Engineer: What surface does this nanobody cover on its target, a bacterial HTH gntR-type domain-containing protein?

The target sequence is: MEFREQQAIYLQIAEYVCEQILLKQWPLNAKVLSIRDLAVMMEVNPNTVQRAYDFLQQREIIVNKRGVGYFVAEGAIAKVIALRREQFIEHELPVFFRNVYLLKMPLEEIQARYNQFIDDNFKEK

The starting nanobody is: QLQLVESGGGLVQAGGSMRLSCAASRNIAVFIMGWHRQAPGKQRELVAKIETAITYYADSVKGRFTISRDNTKNTVYLQMNSLKVEDTAVYYCAARLLVKPDVYWGQGTQVTVSS

Modelled complex:
């Protein structure tokens, strides 16, 4: 059972940026949208975008070049993967394991379902 | 302020294919885009949605319908293959900002699948 706590808006903005980096829509060393432009596009307060960019900069996913703007940092893809894995392992995986245990699902069933999910969604579109 | 205009609907024989388009009035990169449909006497239901590169499909259309988008043209598509009579409905384009709950709707386009 999941009560979805709505994530703070600045974290949702940070996730959007991370996805652009993972999907290579914003490649290495690319200039990311300015705080002002992203705030206009998302219809949010610029201070909220600033908070999202501070979060990402602290984690070295983006870098501020003074007087020029923000850029995708070197090694950003690896850092985004590490951040997303940590969040998944700490917050989602325990809920998953509890359900697997309570529903008496053997791990080989989980493996088979994972393989089928990959076949259905990622190998043939 | 986002305007959505659907096109591509019409009459098609069962087993046929049709492609719907939804033109947006501005950049859609920060929107979750989707298609909903409303059959006569039924409630509007989600058919497909796309967030960035992740797609979702209703079970009734999985394997037959494909949602895609072209952010450079501010356009979302629904490719519908192997159409069935039960796919007959008004199809609506929908858009929601990633960080806000409000949904923008198109006016809809009629799809009629004849046997």
């Amino acid at each position: 059972m999941e009560f979805r706590e709505q994530q703070a808006i600045y974290l949702q903005i940070a996730e959007y940026v991370c996805e652009q980096i993972l999907l290579k829509q914003w490649p290495l060393n690319a200039k990311v949208l300015s705080i002002r432009d992203l705030a206009v596009m998302m219809e949010v307060n610029p201070n909220t975008v600033q908070r999202a960019y501070d979060f990402l900069q602290q984690r070295e996913i983006i870098v501020n070049k003074r007087g020029v703007g923000y850029f995708v940092a070197e090694g950003a893809i690896a850092k985004v993967i590490a951040l997303r894995r940590e969040q998944f392992i700490e917050h989602e995986l325990p809920v998953f394991f509890r359900n697997v245990y309570l529903l008496k699902m053997p791990l080989e069933e989980i493996q088979a379902r994972y393989n089928q999910f990959i076949d259905d969604n990622f190998k043939e579109k | 302020q986002l305007q959505l205009v659907e096109s591509g609907g019409g009459l098609v024989q069962a087993g046929g294919s049709m492609r719907l388009s939804c033109a947006a009035s501005r950049n859609i990169a920060v929107f979750i885009m989707g298609w909903h449909r409303q059959a006569p006497g039924k409630q509007r239901e989600l058919v497909a949605k796309i967030e960035t590169a992740i797609t979702y499909y209703a079970d009734s259309v999985k394997g037959r319908f494909t949602i895609s988008r072209d952010n450079t043209k501010n356009t979302v598509y629904l490719q519908m293959n192997s159409l069935k009579v039960e796919d007959t409905a008004v199809y609506y384009c929908a858009a929601r900002l990633l960080v806000k709950p409000d949904v923008y709707w198109g006016q809809g386009t009629q799809v009629t699948v004849s046997s």

Analyst: A largely helical one. The binder's CDR1 and CDR3 loops gather around the target's Tyr16, Met41, Met42 and Glu43, while CDR2 meets target Glu19 and Leu23. Numbering is sequential along each chain, with no antibody scheme. The structures are models, and every effect on binding is an estimate drawn from them, untested by experiment.

Engineer: The start is our current lead. What happens with Arg26 to Leu in CDR1 and Ala53 to Phe in CDR2?

Analyst: The pair underperforms in silico. Arg26 forms a salt bridge with target Glu43 and a hydrogen bond to the backbone of target Met41, and a leucine side chain can do neither. That is a plausible cost, but the variant cannot be placed reliably, and the bulkier Phe53 may contribute.

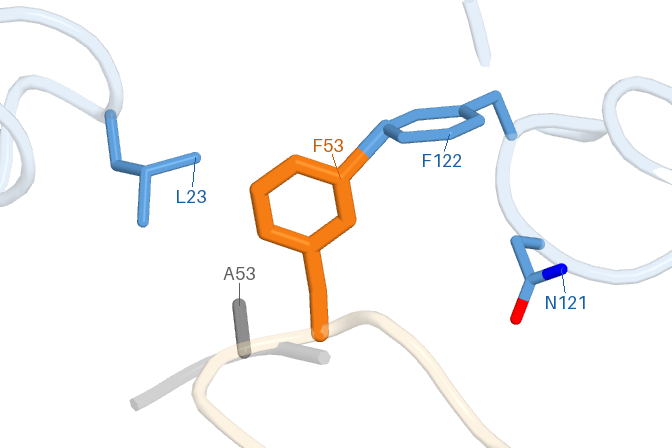
Ala53 to Phe near target Leu23, Asn121 and Phe122, with the old side chain gray, the new one orange and target residues blue. Throughout, dashed lines are the polar contacts of just the one model drawn; the discussion ignores those that don't recur across predictions.

Engineer: How about Thr52 to Asn in CDR2 with Val99 to Phe in CDR3?

Analyst: The modelled interaction stays about the same, so neither is kept. Asn52 retains threonine's contacts and adds a hydrogen bond to target Gln20. Phe99 reaches beyond target Ile9 and Gln12 to Ile13, Met42 and Val44. The extra contacts bring no net predicted gain.

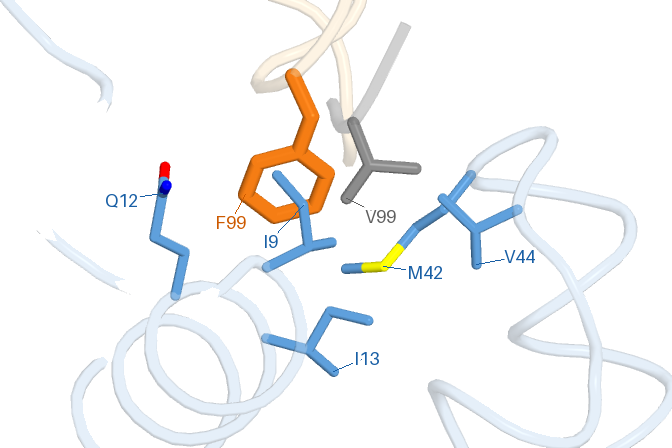
Val99 to Phe among target Ile9, Gln12, Ile13, Met42 and Val44.

Engineer: And Asn27 to Tyr in CDR1 with Leu97 to Trp in CDR3?

Analyst: This round is predicted to weaken binding greatly. In the current lead, Asn27 rests against target Met41, and Leu97 against target Met42 and Glu43. Two large rings may not fit there, though the variant's position is too uncertain to tell.

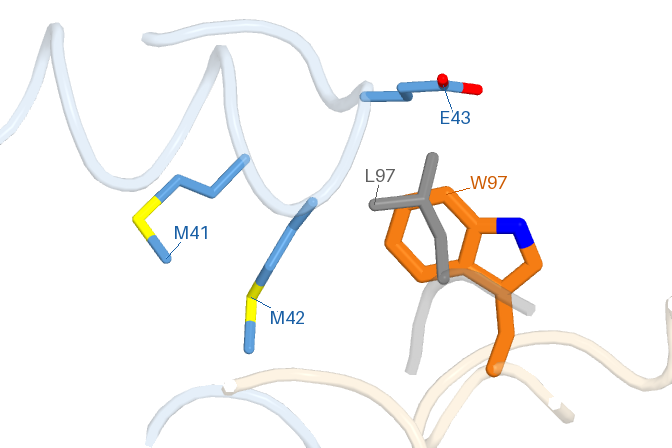
Leu97 to Trp beside target Met41, Met42 and Glu43.

Engineer: What about Ala29 to Met in CDR1 and Leu98 to Ile in CDR3?

Analyst: That variant far outperforms the start in silico and becomes the current lead. Ala29 only grazes target Tyr16, whereas Met29 lies against target Met41. Ile98 keeps leucine's contact with target Tyr16 and adds Met42. Elsewhere, binder Thr52 gains target Gln20 and Gln25, while binder Val99 loses target Ile9. Fuller hydrophobic coverage of the target's methionines is a likely reason, though this round cannot divide the credit.

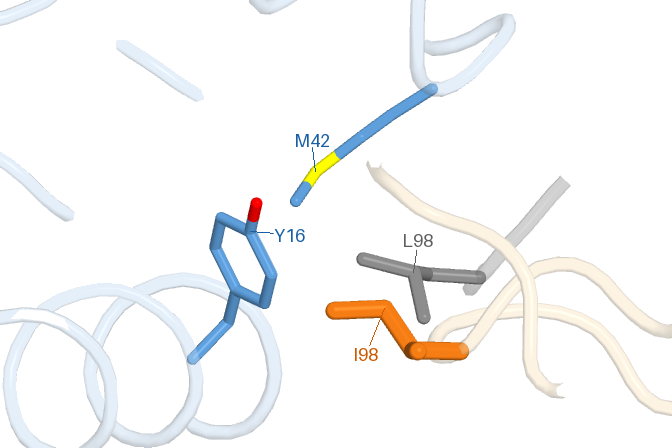
Leu98 to Ile next to target Tyr16 and Met42.

Engineer: What comes of Met33 to Leu in CDR1 plus Lys100 to Trp in CDR3?

Analyst: The modelled interaction gets much weaker. Neither residue at 33 holds a target contact. Trp100 keeps the hydrogen bond to target Glu43's backbone and adds contacts with Ile9, Met42 and Val44, but removes a positive charge beside that glutamate. Binder Thr55 also loses its hydrogen bonds to target Asn121. The lost charge or altered loop support could be responsible.

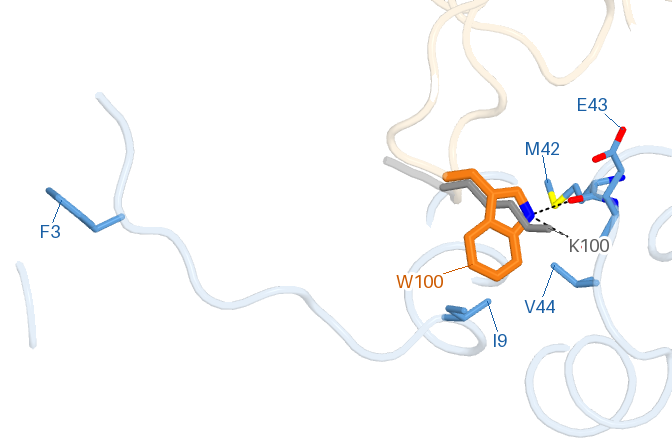
Lys100 to Trp with target Phe3, Ile9, Met42, Glu43 and Val44.

Engineer: How does Tyr104 to Asn in CDR3 fare alone?

Analyst: It is predicted to be harmless, and the current lead stays. Tyr104 only brushes target Glu43, and Asn104 has no lasting contact. Binder Lys62 gains a salt bridge with target Asp120, while binder Thr55 loses its bonds to target Asn121, so those shifts may offset each other.

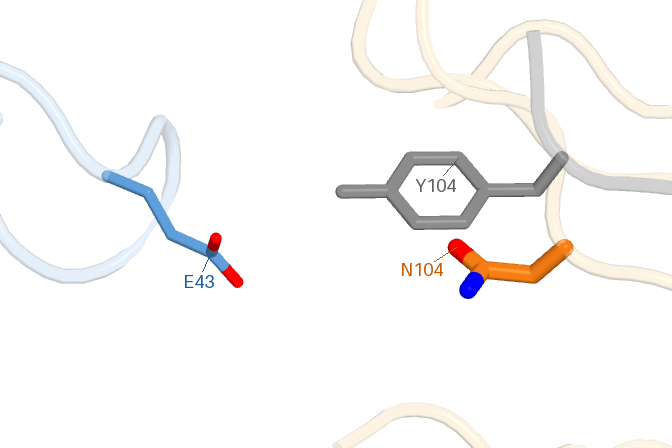
Tyr104 to Asn near target Glu43.

Engineer: Suppose we take Glu51 to Arg in CDR2 and Val99 to Leu in CDR3?

Analyst: The variant is level with the current lead in silico and is not adopted. Glu51 sits near the like charge of target Glu19, and Arg51 turns that into a salt bridge. Leu99 adds target Ile13 to Gln12 and Met42, while binder Leu97 loses target Met42. The charge pairing may earn little because exposed salt bridges compete with water.

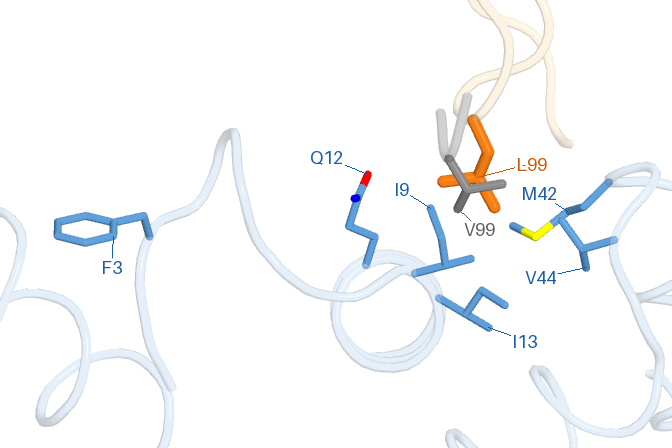
Val99 to Leu amid target Ile9, Gln12, Ile13 and Met42.

Engineer: What do Tyr56 to Asp in CDR2 and Arg96 to Thr in CDR3 do?

Analyst: Together they are predicted to be very harmful. Thr96 gives up arginine's packing against target Phe3, and Asp56 loses tyrosine's faint touch on target Asn121. Binder Ile54 also leaves target Phe122, and binder Thr55 no longer bonds to target Asn121. This suggests CDR2 loosens, though either mutation could drive the loss.

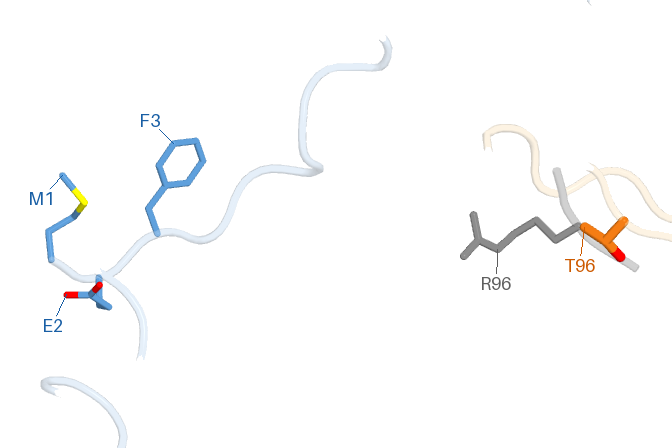
Arg96 to Thr beside target Met1, Glu2 and Phe3.

Engineer: And Ile32 to Gln in CDR1?

Analyst: Predicted binding is essentially unchanged, so Ile32 stays. It has no persistent target contact, while Gln32 reaches target Met1. A chain end is often mobile, which may make that contact worth little.

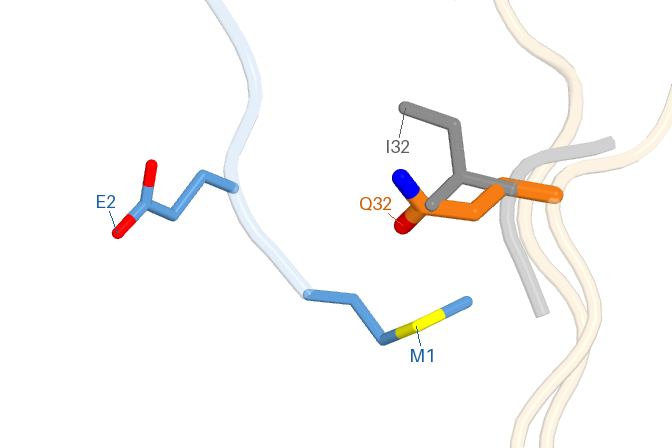
Ile32 to Gln near target Met1 and Glu2.

Engineer: What about Thr52 to Ser in CDR2 with Asp102 to Glu in CDR3?

Analyst: The modelled interaction gets stronger, and both mutations enter the current lead. Ser52 keeps the hydrogen bond to target Gln20 but sheds threonine's packing against target Leu23 and Gln25. Neither acid at 102 steadily engages the target. The contacts do not explain this gain.

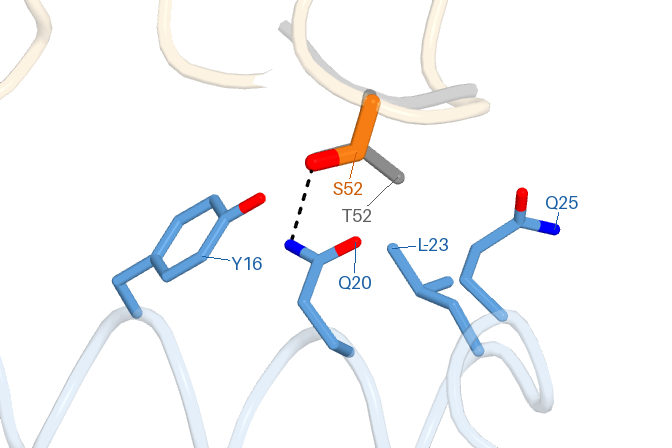
Thr52 to Ser with target Tyr16, Gln20, Leu23 and Gln25.

Engineer: How do Thr55 to Tyr in CDR2 and Leu97 to His in CDR3 compare?

Analyst: They underperform badly in silico, with no dependable placement on the target. In the current lead, Thr55 makes a backbone hydrogen bond to target Asn121, and Leu97 covers target Met42 and Glu43. A bulky tyrosine or a more polar histidine could upset those fits.

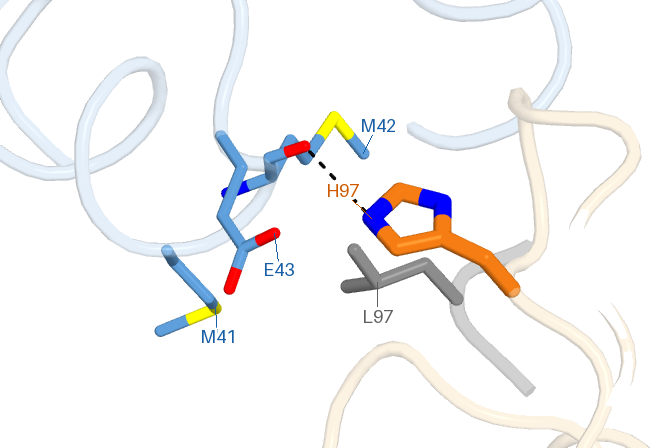
Leu97 to His beside target Met41, Met42 and Glu43.

Engineer: What if CDR3 gets its starting residue back, with Ile98 to Leu?

Analyst: That is predicted to weaken binding. Leu98 still meets target Tyr16 but loses Met42. The two side chains are the same size, so isoleucine's branching apparently suits this spot better. This isolates a contribution from Ile98, while leaving Met29's share unknown.

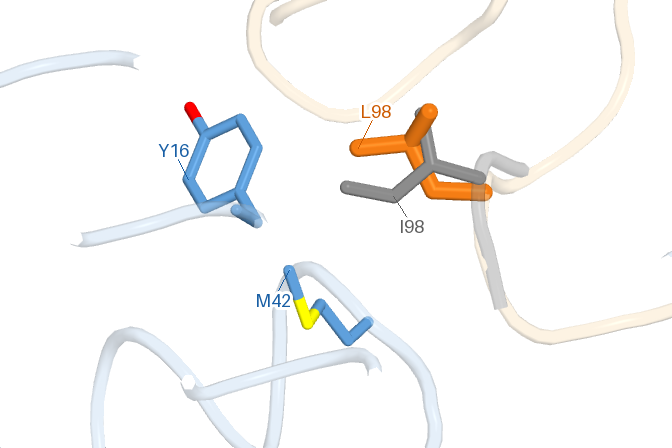
Ile98 to Leu next to target Tyr16 and Met42.

Engineer: And Ser52 to Leu in CDR2 together with Ile98 to Phe in CDR3?

Analyst: The modelled interaction gets weaker. Leu52 trades the hydrogen bond to target Gln20 for packing against Tyr16, Glu19 and Leu23. Phe98 touches target Glu15 and Tyr16 but, like leucine there, misses Met42. Binder Met29 gains a backbone hydrogen bond and binder Thr55 loses one. The new packing seemingly cannot replace what is given up.

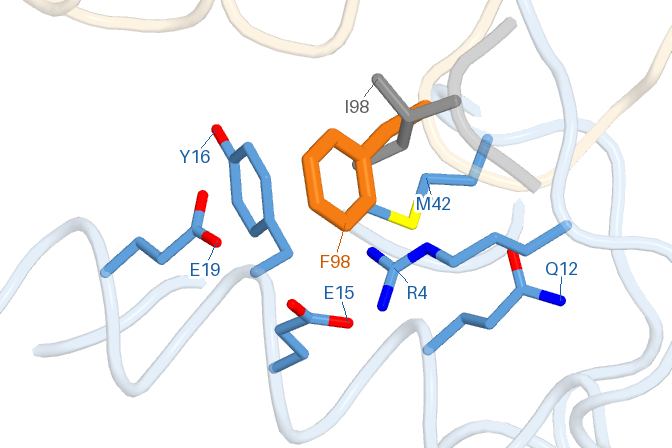
Ile98 to Phe with target Glu15, Tyr16, Glu19 and Met42.

Engineer: What does Tyr57 to Lys in CDR2 do?

Analyst: It is predicted to be helpful and joins the current lead. Tyr57 has no stable partner, whereas Lys57 forms a salt bridge with target Asp120. In the binder's framework, Asp59 now pairs with target Arg113, although binder Lys62 also approaches that positive charge. The new salt bridges probably outweigh the repulsion.

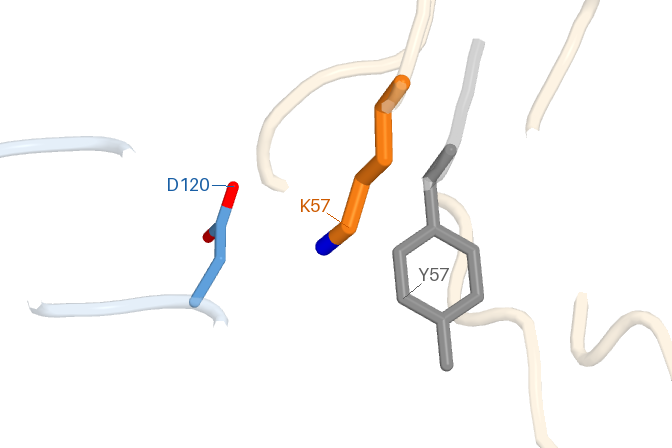
Tyr57 to Lys near target Asp120.

Engineer: How about Ile54 to Leu in the same loop?

Analyst: It underperforms the current lead in silico. Ile54 nestles against target Leu23, Phe117 and Phe122, while Leu54 retains only Phe122. The bridge from binder Asp59 to target Arg113 goes too. Here again, shape seems to matter beyond hydrophobicity.

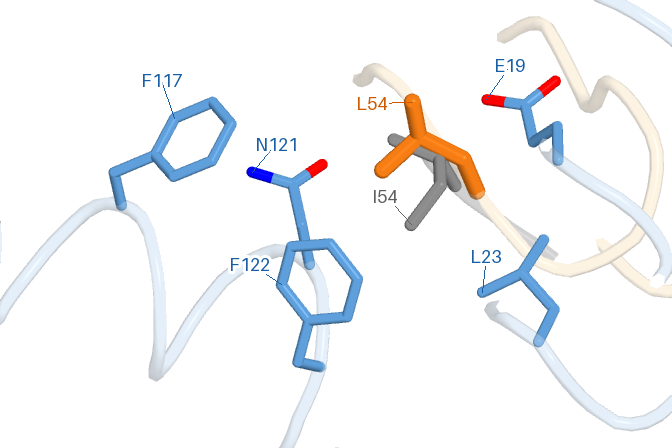
Ile54 to Leu among target Leu23, Phe117 and Phe122.

Engineer: What follows from Val30 to Trp in CDR1 and Lys100 to Arg in CDR3?

Analyst: Binding is predicted to weaken sharply. Arg100 preserves lysine's contacts with target Glu43. Trp30 keeps target Tyr16, Met41 and Met42 and adds Trp26, Leu33 and Leu38. However, binder Met29 shifts from target Met41 toward Tyr16 and Trp26, binder Ile54 loses target Phe117, and binder Asp59 loses its salt bridge. The large ring may displace the binder, though the mutations are not separated.

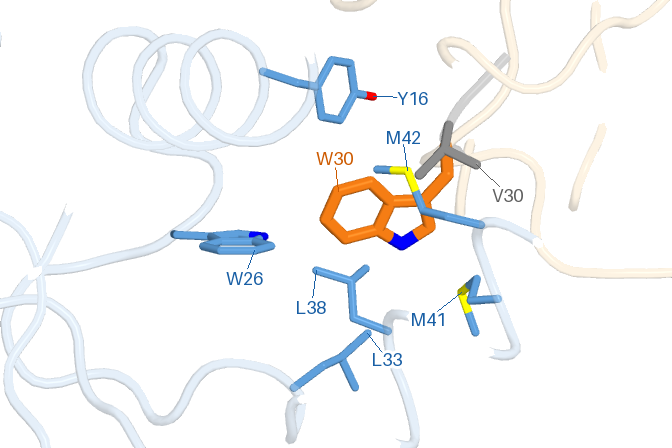
Val30 to Trp with target Tyr16, Trp26, Leu33, Leu38, Met41 and Met42.

Engineer: And Tyr56 to Asp with Lys57 to Tyr, both in CDR2?

Analyst: The modelled interaction becomes far weaker. Tyr57 forfeits the salt bridge to target Asp120, and binder Ile54, Thr55 and Asp59 lose contacts with target Phe117, Asn121 and Arg113, respectively. Position 56 has no firm target contact either way. Asp56 now features in two large losses and may unsettle the loop, but it never appears alone.

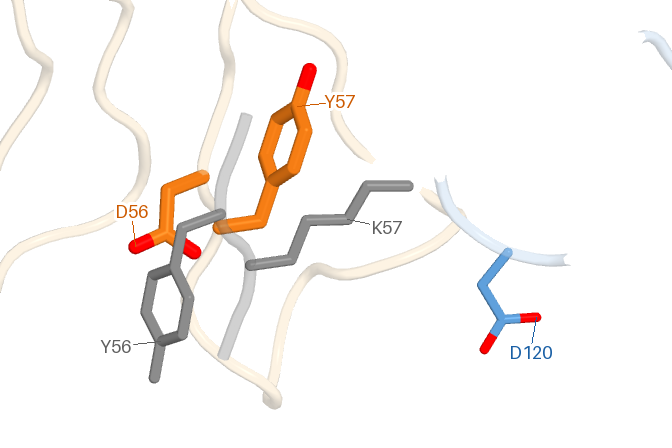
Lys57 to Tyr and Tyr56 to Asp near target Asp120.

Engineer: What happens with Ile54 to Ala in CDR2?

Analyst: It underperforms by a wide margin in silico. Of isoleucine's contacts with target Leu23, Phe117 and Phe122, only a glancing touch on Phe122 survives. Binder Ala53 picks up target Leu23, but binder Asp59 loses its salt bridge. Alanine probably leaves this hydrophobic patch unfilled, consistent with a larger penalty than leucine's.

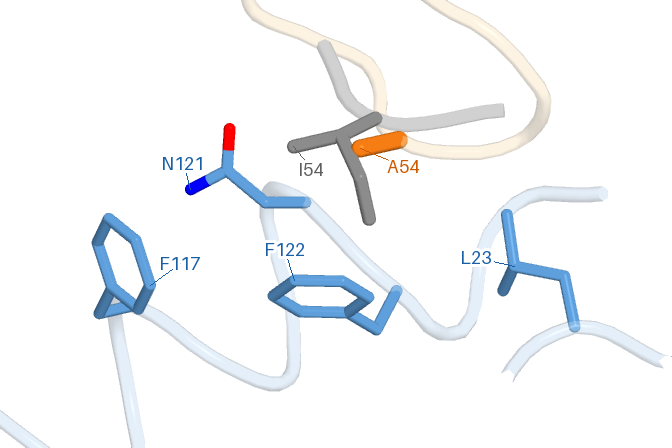
Ile54 to Ala among target Leu23, Phe117, Asn121 and Phe122.

Engineer: And Thr55 to Ser next door?

Analyst: That is predicted to be harmless, with no gain, so Thr55 stays. Both residues hydrogen-bond to target Asn121 through backbone and side chain, suggesting threonine's methyl group is dispensable.

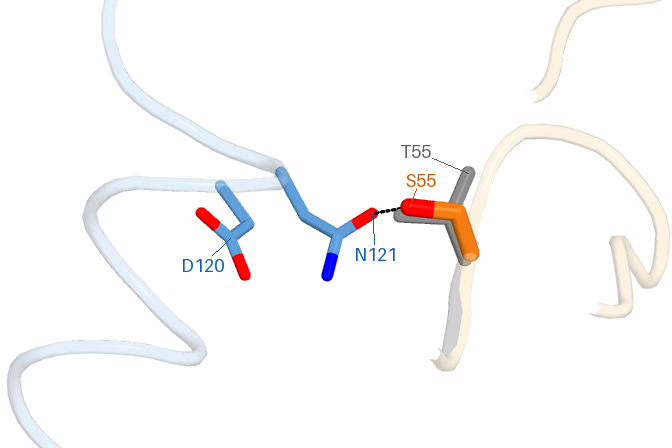
Thr55 to Ser beside target Asp120 and Asn121.

Engineer: Which design ranks highest overall?

Analyst: The one carrying Ala29 to Met, Thr52 to Ser, Tyr57 to Lys, Leu98 to Ile and Asp102 to Glu. It far outperforms the start in silico, and its interface is confidently predicted.

Its sequence is: QLQLVESGGGLVQAGGSMRLSCAASRNIMVFIMGWHRQAPGKQRELVAKIESAITYKADSVKGRFTISRDNTKNTVYLQMNSLKVEDTAVYYCAARLIVKPEVYWGQGTQVTVSS

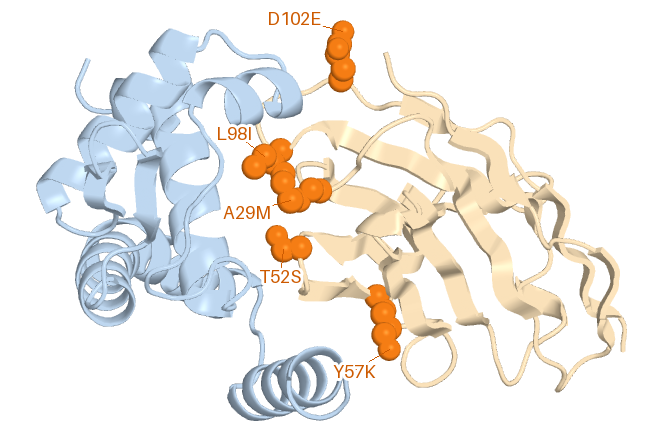
The final complex, with the target pale blue, the binder pale orange and side chains that differ from the start as orange spheres.

Engineer: So what does this target want from a binder?

Analyst: The predictions favor closely fitted side chains on two hydrophobic patches. Around target Tyr16, Met41 and Met42, the binder uses Met29, Val30, Leu97, Ile98 and Val99. Against target Leu23, Phe117 and Phe122, it uses Ile54. Single mutations support isoleucine over leucine at both 54 and 98.

Around those patches, the favored design supplies polar partners: Arg26 and Lys100 for target Glu43, small hydroxyl side chains at 52 and 55 for target Gln20 and Asn121, and Lys57 and Asp59 for target Asp120 and Arg113. Among these, only Lys57 has its benefit isolated.

The predictions disfavor shrinking binder position 54. With less certainty, since the mutations come in pairs, they also disfavor aromatic rings at 30, 97, 98 or 100, aspartate at 56, and removing the binder's arginines at 26 or 96. Extra contacts alone do not reliably help, and the modelled advantage goes to side chains that fit while leaving their neighbours' contacts in place.